Client: A phenylalanine on a target helix stands out at this site, with aliphatic residues nearby and an aspartate next door. The target is a sequence from Lactobacillus homoserine dehydrogenase, and the binder is an antibody Fv.

Target: MAIKIALLGLETVGSGVLKIIKNNQKKIKQTSGEEIVIKKALVCNLKKHQNMAKEVELTTNFDDILHDAEIKIINGRFASR

Starting binder: VH: QVQLQESGPGLVKPSETLSLTCTVSGFSDEPRSDHWVRQAPGKGLEWLGVIVFNGLTFYNTPFTSRLTISVDTSKNQFSLKLSSVTAADTAVYYCARETPTEPPHWGQGTLVTVSS VL: EIVLTQSPDFQSVTPKEKVTITCRASQSVSSYLHWYQQKPDQSPKLLIKHASTLVSGIPSRFSGSGSGTDFTLTINSLEAEDAATYYCQQYNITPRTFGQGTKLEIK

Predicted starting complex, target first:
């Protein structure tokens, strides 16, 4: 069962988190017992981050993330639904 | 039990900066978005902008050059600054907060009058 | 920017009658639409969230329906306390926008 998360921003820190999860998925699954999937990322400018659109769904509307019941963790904080 | 309260000067001179603070009671580590909305006397509601809990902001198009929304997490407050005001900025200003678990909570509003 | 057009702008209504208010969006907002009630000198009060979900504490005579571009708020047996201005709000596309409002008065 995959844990779906969202990132807020894809600048240096956000893009680094994306890479760390992608490059370490096997270890994360072994340690936590579950895969982590970045379902959505909030950005201010879609064009600036368009090269990332193949890796994660981009949105400029926080409501797309806030109201997505599949997303359990938003930028490291639990969405207790 | 989340409660929001707007505070700030009720009278602002033209060309100056309107500055308001929203104080939120109750602490939560929840994801959230904090909004400002205004209503000119006898008119409808106008969304001004939002600050997401990580600091990202999104402003309504007419206000992008004049509006700043900020947050002070240590005080559980978020703020609005609107520069270069005119009489057209006279309105009741509301703050509101949304979280994954709760529908929007609104403050009671504060009237700001722009006048000489 | 999504324009929300409400109908009617104003309606004078007899108590216990059914009231229907419509909200039409200039493009699809999915079900990302709220209905608010606002009485004079008060903040907006959320009645219906996400097009059709009744908010806890709101009387069951209020209901919402619709998706996409056409939405309806229904008050199934109007009471005197329902005299207010009603607003729809979409939150599907930034910037959020409100309808122009529908003012209900009691005959």
């Amino acid at each position: 069962m995959a844990i779906k998360i969202a990132l807020l921003g894809l600048e240096t820190v956000g893009s680094g988190v994306l890479k760390i999860i992608k490059n370490n998925q096997k270890k994360i699954k072994q340690t936590s017992g579950e895969e982590i999937v970045i379902k959505k990322a909030l950005v201010c400018n879609l064009k600036k981050h368009q090269n990332m659109a193949k890796e994660v769904e981009l949105t400029t509307n926080f409501d797309d993330i806030l109201h997505d019941a599949e997303i359990k963790i938003i930028n490291g904080r639990f969405a207790s639904r | 039990q989340v409660q929001l309260q707007e505070s700030g000067p009720g009278l602002v001179k033209p060309s100056e900066t309107l500055s308001l603070t929203c104080t939120v009671s109750g602490f939560s580590d929840e994801p959230r978005s904090d909004h400002w909305v205004r209503q000119a006397p006898g008119k409808g509601l106008e969304w001004l902008g939002v600050i997401v809990f990580n600091g990202l902001t999104f402003y309504n198009t007419p206000f992008t050059s004049r509006l700043t929304i900020s947050v002070d997490t240590s005080k559980n407050q978020f703020s609005l600054k609107l520069s270069s005001v005119t009489a057209a900025d006279t309105a009741v200003y509301y703050c509101a907060r949304e979280t994954p678990t709760e529908p929007p909570h609104w403050g009671q509003g504060t009237l700001v009058t722009v006048s000489s | 920017e999504i324009v929300l057009t409400q109908s009617p702008d104003f309606q004078s209504v007899t108590p216990k009658e059914k009231v229907t208010i419509t909200c039409r969006a200039s493009q699809s907002v999915s079900s990302y639409l709220h209905w608010y009630q606002q009485k004079p000198d008060q903040s907006p009060k959320l009645l219906i969230k996400h097009a059709s979900t009744l908010v806890s504490g709101i009387p069951s005579r209020f209901s919402g329906s619709g998706s996409g571009t056409d939405f309806t708020l229904t008050i199934n047996s109007l009471e005197a306390e329902d005299a207010a201005t009603y607003y729809c709000q979409q939150y599907n596309i930034t910037p959020r926008t409100f309808g122009q409002g529908t003012k209900l008065e009691i005959k």

Consultant: That is target Phe62, which lies against VH Ser33, Val52 and Phe53, numbering sequentially along each chain. Every structure and outcome here comes from computation, and none is a measurement. We compare each mutant with the baseline, meaning the best design so far.

Client: VH Asn54, in CDR-H2, touches target Leu8 and hydrogen-bonds to its backbone. With Asn54Phe, would the complex be more or less stable?

Consultant: Far less stable, by prediction. The mutant has no reliable docked arrangement. A phenyl ring cannot make that hydrogen bond, and it may also be too bulky here.

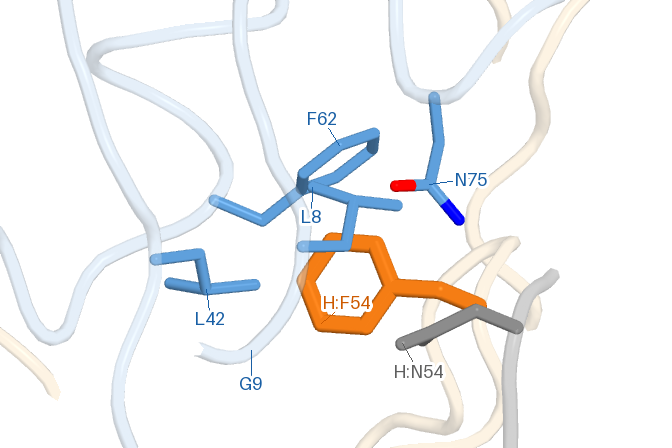
VH Asn54Phe laid onto the baseline pose, with the old side chain gray, the new one orange, and target residues including Leu8, Leu42 and Asn75 blue. In every panel, a dashed line is a polar contact in that particular model; the description keeps to bonds found in a majority of the models.

Client: VH Pro31, in CDR-H1, rests against target Ile74, Arg77 and Phe78. Is the binder improved by Pro31Trp?

Consultant: It appears not; predicted binding worsens sharply, and the Fv's placement becomes uncertain. Proline is compact and restrains its loop, so tryptophan probably spoils the fit, the loop shape or both.

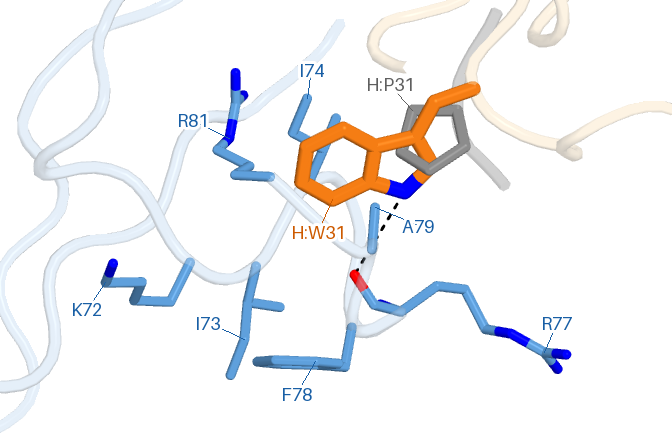
VH Pro31Trp with target Ile74, Arg77 and Phe78.

Client: VH Phe53 contacts target Leu8, Phe62, Ile74, Asn75 and Arg77. Does Phe53Tyr bring stronger binding than the baseline?

Consultant: No, modelled binding weakens. Tyrosine keeps target Leu8 and Arg77 and hydrogen-bonds to the Ile74 backbone, but loses Phe62 and Asn75. Accommodating the hydroxyl likely costs more in packing than the bond repays.

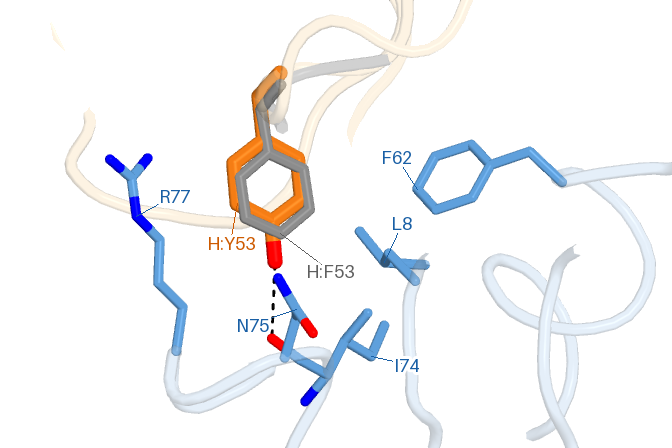
VH Phe53Tyr among target Leu8, Phe62, Ile74, Asn75 and Arg77.

Client: Real talk: is VH Phe53Asp, replacing that same ring beside target Arg77, bad news for binding?

Consultant: Yes, binding is predicted to suffer. Aspartate forms a salt bridge with target Arg77 but gives up the ring's packing. VH Leu56 gains target Cys44, while VH Pro31 loses Phe78. An ion pair seems a poor trade for covering this largely hydrophobic patch.

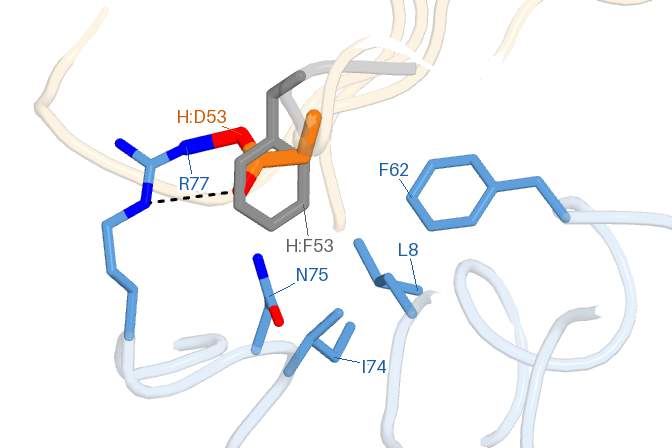
VH Phe53Asp with target Leu8, Phe62 and Arg77.

Client: I need a binder at least as good as the baseline. Does VH Asn54Gly, removing the side chain at target Leu8, clear that bar?

Consultant: No, it falls far short in the prediction, with no trustworthy binding mode. Since both a large and a tiny replacement fare badly, the amide's bond to the target backbone is probably what matters.

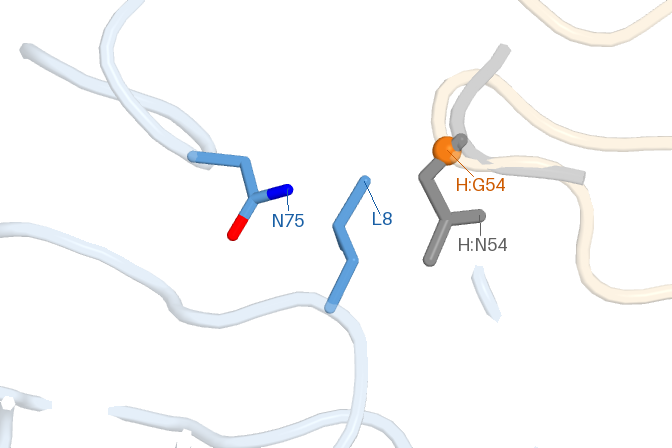
VH Asn54Gly beside target Leu8 and Asn75.

Client: VH Phe58 lies against target Leu42 and Cys44. If Phe58Lys went in, would the complex be more or less stable?

Consultant: About equally stable, as modelled, so the baseline stays. Lysine trades those contacts for a hydrogen bond to the target Thr60 backbone, and VH Asn54 loses its bond to Leu8. Gains and losses may cancel, which also suggests that Asn54 offers more than that bond alone.

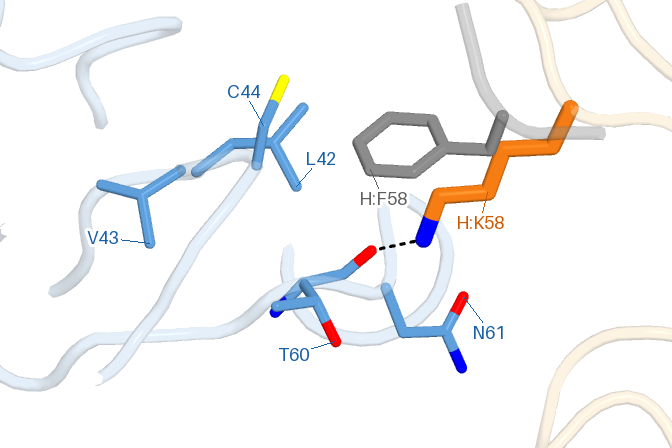
VH Phe58Lys with target Leu42, Cys44 and Thr60.

Client: VL Arg96, in CDR-L3, forms a salt bridge with target Asp63. Does Arg96Tyr improve the binder?

Consultant: Apparently not; computed binding is much worse, and no dependable complex emerges. Tyrosine cannot balance the charge of target Asp63, which may matter especially because VH Glu98, also negative, sits close to it.

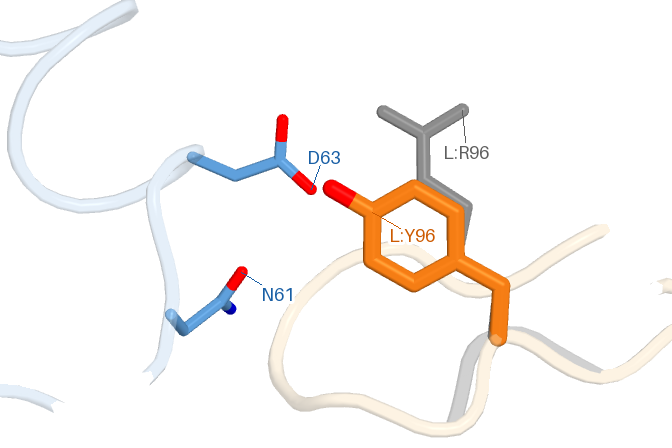
VL Arg96Tyr laid onto the baseline pose, with target Asn61 and Asp63.

Client: VL Tyr91 leans on target Asp63 and His67, and its backbone hydrogen-bonds to Asn61. Does Tyr91Asp give stronger binding than the baseline?

Consultant: No, predicted binding weakens greatly, leaving the docking unresolved. The swap removes a broad ring and puts another negative charge near target Asp63, and either could be responsible.

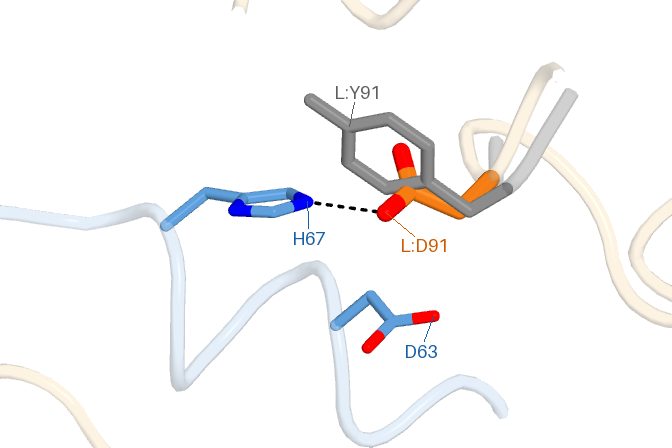
VL Tyr91Asp with target Asp63 and His67.

Client: VL Tyr32, in CDR-L1, also touches target Asp63. Frankly, is Tyr32Asn bad news?

Consultant: No, good news: predicted binding rises, and this mutant becomes the baseline. Asn32 makes no consistent target contact, but VL Thr94 gains a hydrogen bond to target Asn61. A smaller side chain may let CDR-L3 settle better, though that link is indirect.

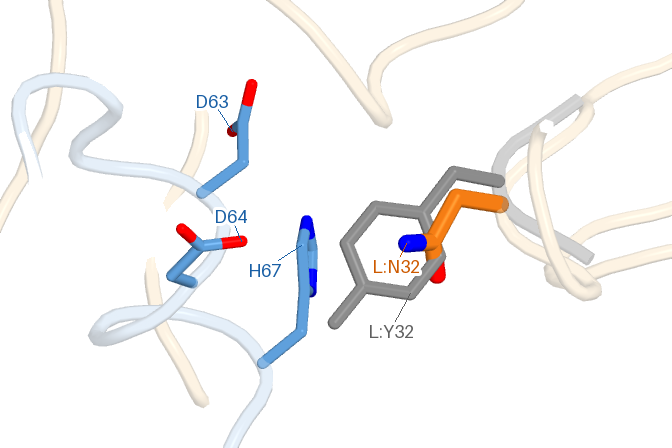
VL Tyr32Asn with target Asp63, Asp64 and His67.

Client: In this baseline, VH Phe58 touches target Leu42, Cys44 and Thr60. I need something at least as good. Does Phe58Met qualify?

Consultant: No, it is predicted to fall short. Methionine retains only target Leu42. It seems to lose some of the ring's coverage without the compensating hydrogen bond that lysine finds.

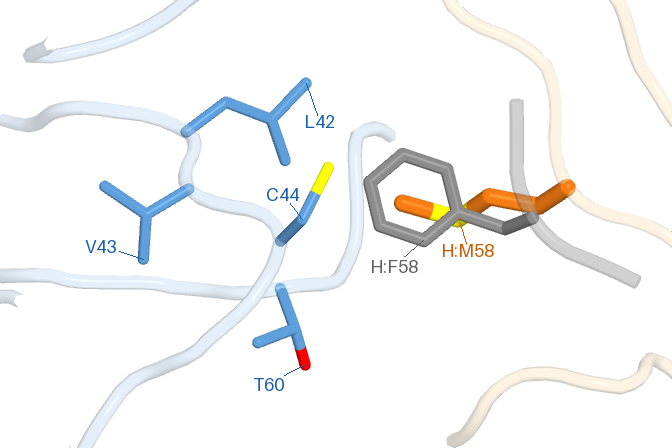
VH Phe58Met with target Leu42, Cys44 and Thr60.

Client: Back to VL Arg96, the partner of target Asp63. Would Arg96Trp make the complex more or less stable?

Consultant: Much less stable, by computation, with no convincing placement on the target. Both aromatic swaps fare alike, which points to the lost positive charge.

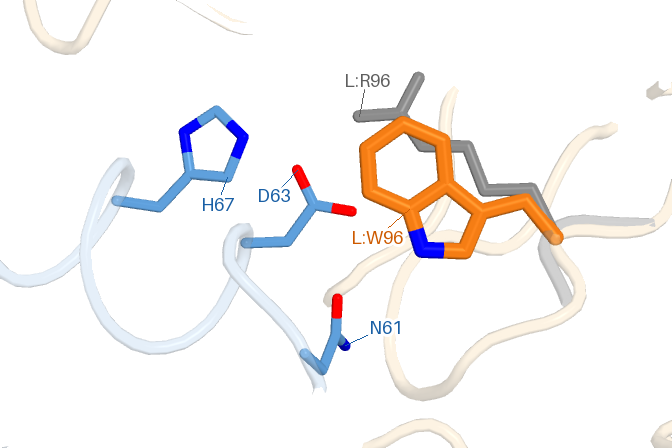
VL Arg96Trp laid onto the baseline pose, with target Asn61, Asp63 and His67.

Client: VH Leu56 now nestles against target Leu8 and Leu42. Is the binder improved by Leu56Asp?

Consultant: It appears not; expected binding drops steeply, and the bound geometry is uncertain. A carboxylate would shed water beside two leucines that offer it no polar partner, which is likely costly.

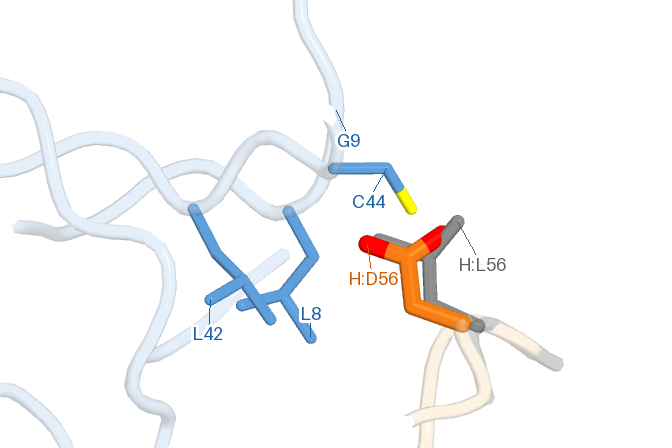
VH Leu56Asp laid onto the baseline pose, with target Leu8, Leu42 and Cys44.

Client: VH Phe53 still meets target Leu8, Phe62, Ile74, Asn75 and Arg77. With VL Asn32 in place, does Phe53Tyr bring stronger binding?

Consultant: No, modelled binding weakens again. Tyrosine touches target Leu8, Ile74 and Arg77 and bonds to the Ile74 backbone, yet Phe62 and Asn75 drop away as before. The repeat suggests that the plain ring simply fits better.

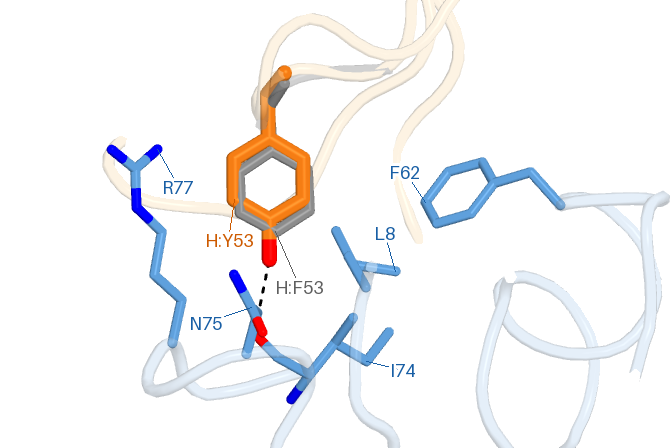
VH Phe53Tyr with target Leu8, Phe62, Ile74, Asn75 and Arg77.

Client: VH Pro100, in CDR-H3, contacts target Leu66, Ala79 and Arg81. Straight answer: is Pro100Trp bad news for binding?

Consultant: Yes, binding suffers in the prediction. Tryptophan keeps target Leu66 and Ala79 and adds Lys72, Ile74 and Phe78, but leaves Arg81. VH Glu98 gains contact with target Leu66 and a hydrogen bond to His67, while VH Pro31 loses Phe78 and VH Phe53 loses Asn75. The big ring may be gaining its contacts by displacing well-seated neighbors.

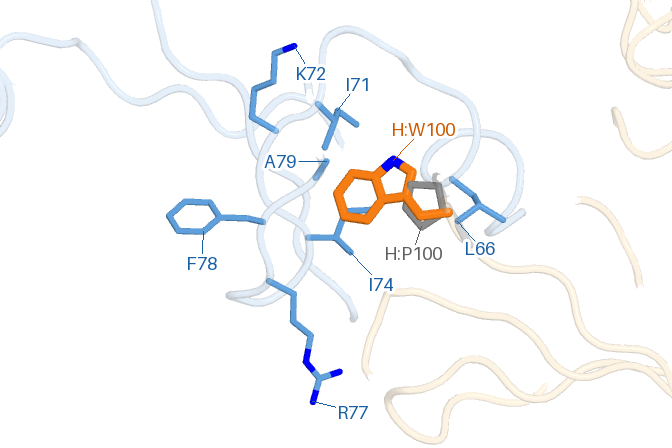
VH Pro100Trp with target Leu66, Lys72, Ile74, Phe78 and Ala79.

Client: VH Phe53Arg replaces the ring that meets target Leu8, Phe62 and Arg77. Is that mutant at least as good as the baseline?

Consultant: No, it is computed to fall far below, without a credible docked structure. A positive charge probably suits neither the hydrophobic patch nor target Arg77. All three replacements for this phenylalanine are more polar, and all do worse.

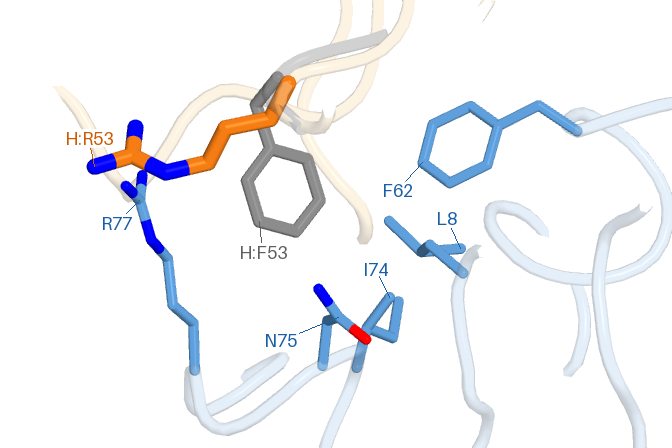
VH Phe53Arg laid onto the baseline pose, with target Leu8, Phe62 and Arg77.

Client: VL His50, in CDR-L2, sits against target His67 in this baseline. With His50Thr, is the complex more or less stable?

Consultant: Far less stable, as predicted. Threonine has no lasting contact with the target and is probably too short to reach His67. That contact alone does not clearly explain so large a drop.

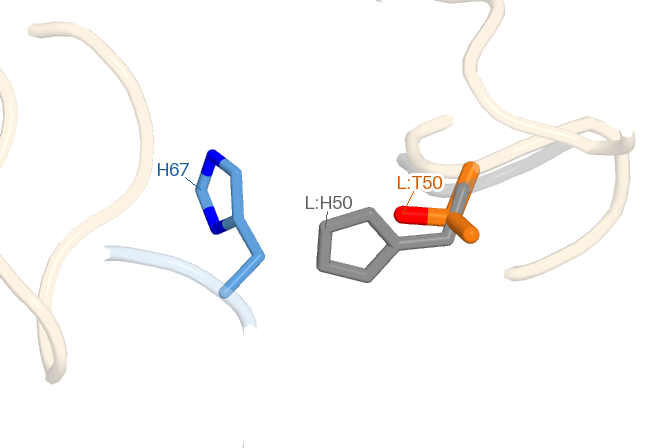
VL His50Thr with target His67.

Client: VH Pro31 now touches target Ala79 as well as Ile74, Arg77 and Phe78. Is this baseline improved by Pro31Trp?

Consultant: It appears not; predicted binding is again far worse, with no settled orientation. The same result in both backgrounds suggests a local problem of bulk or loop shape.

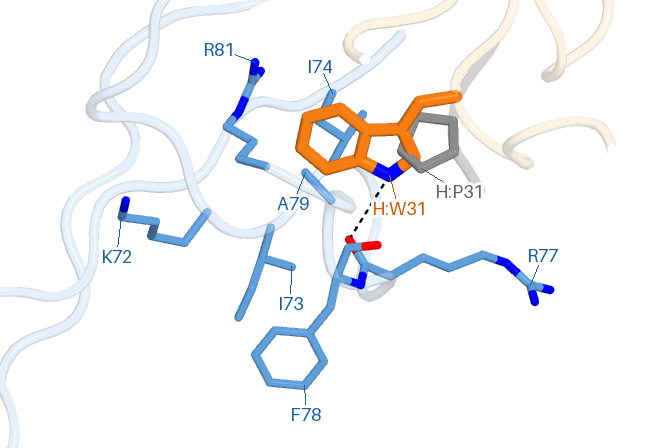
VH Pro31Trp with target Ile74, Arg77, Phe78 and Ala79.

Client: VH Thr101, in CDR-H3, touches target Ser80. Does Thr101Gln bring stronger binding than the baseline?

Consultant: Yes, stronger binding is predicted, and the swap is kept. The backbone of Gln101 hydrogen-bonds to that of target Ser80, and the residue also lies against Arg81. Replacing a branched side chain with a longer, flexible one may let the backbones align while extending its reach.

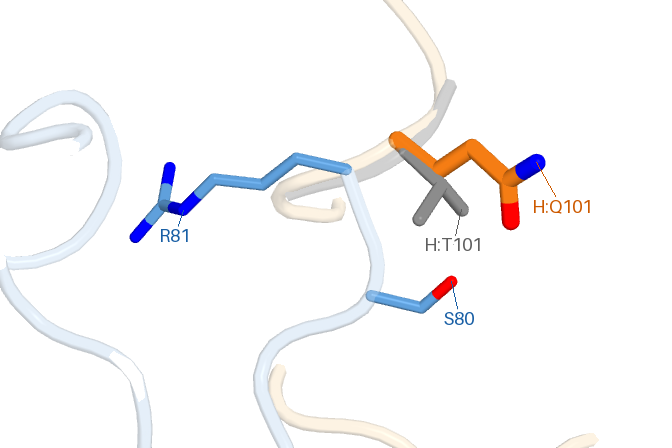
VH Thr101Gln with target Ser80 and Arg81.

Client: Which design comes out best overall?

Consultant: The one carrying VL Tyr32Asn and VH Thr101Gln. It is predicted to bind far better than the start, though confidence in its modelled interface is moderate.

Final binder: VH: QVQLQESGPGLVKPSETLSLTCTVSGFSDEPRSDHWVRQAPGKGLEWLGVIVFNGLTFYNTPFTSRLTISVDTSKNQFSLKLSSVTAADTAVYYCARETPQEPPHWGQGTLVTVSS VL: EIVLTQSPDFQSVTPKEKVTITCRASQSVSSNLHWYQQKPDQSPKLLIKHASTLVSGIPSRFSGSGSGTDFTLTINSLEAEDAATYYCQQYNITPRTFGQGTKLEIK

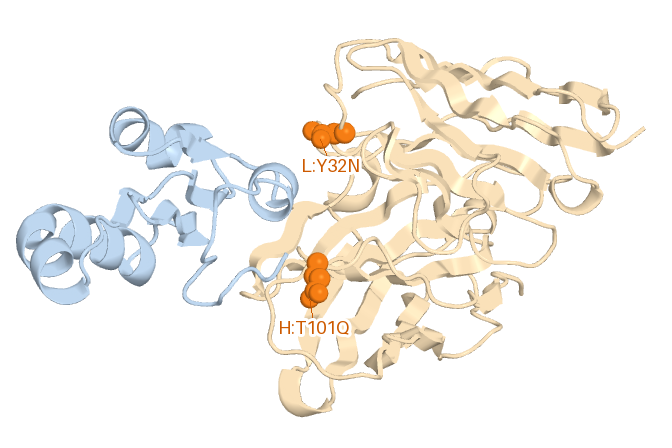
The whole final complex, with the target pale blue, the binder pale orange, and the side chains from VL Tyr32Asn and VH Thr101Gln as orange spheres.

Client: So what does this target want from a binder?

Consultant: The predictions favor nonpolar cover for target Leu8, Leu42, Phe62 and Ile74, supplied by VH Phe53 and Leu56, with the small amide of VH Asn54 at the Leu8 backbone. They favor compact prolines at VH 31 and 100, and glutamine at VH 101 beside target Ser80 and Arg81. VH 58 has some latitude, tolerating lysine but doing worse with methionine.

Along the target helix, they favor the positive charge of VL Arg96 opposite Asp63, the rings of VL Tyr91 and His50 against His67, and the smaller asparagine over tyrosine at VL 32. They disfavor charges in the hydrophobic patch, another acid near target Asp63, and tryptophan in place of either proline. A new hydrogen bond or salt bridge is not expected to help here if it costs close packing.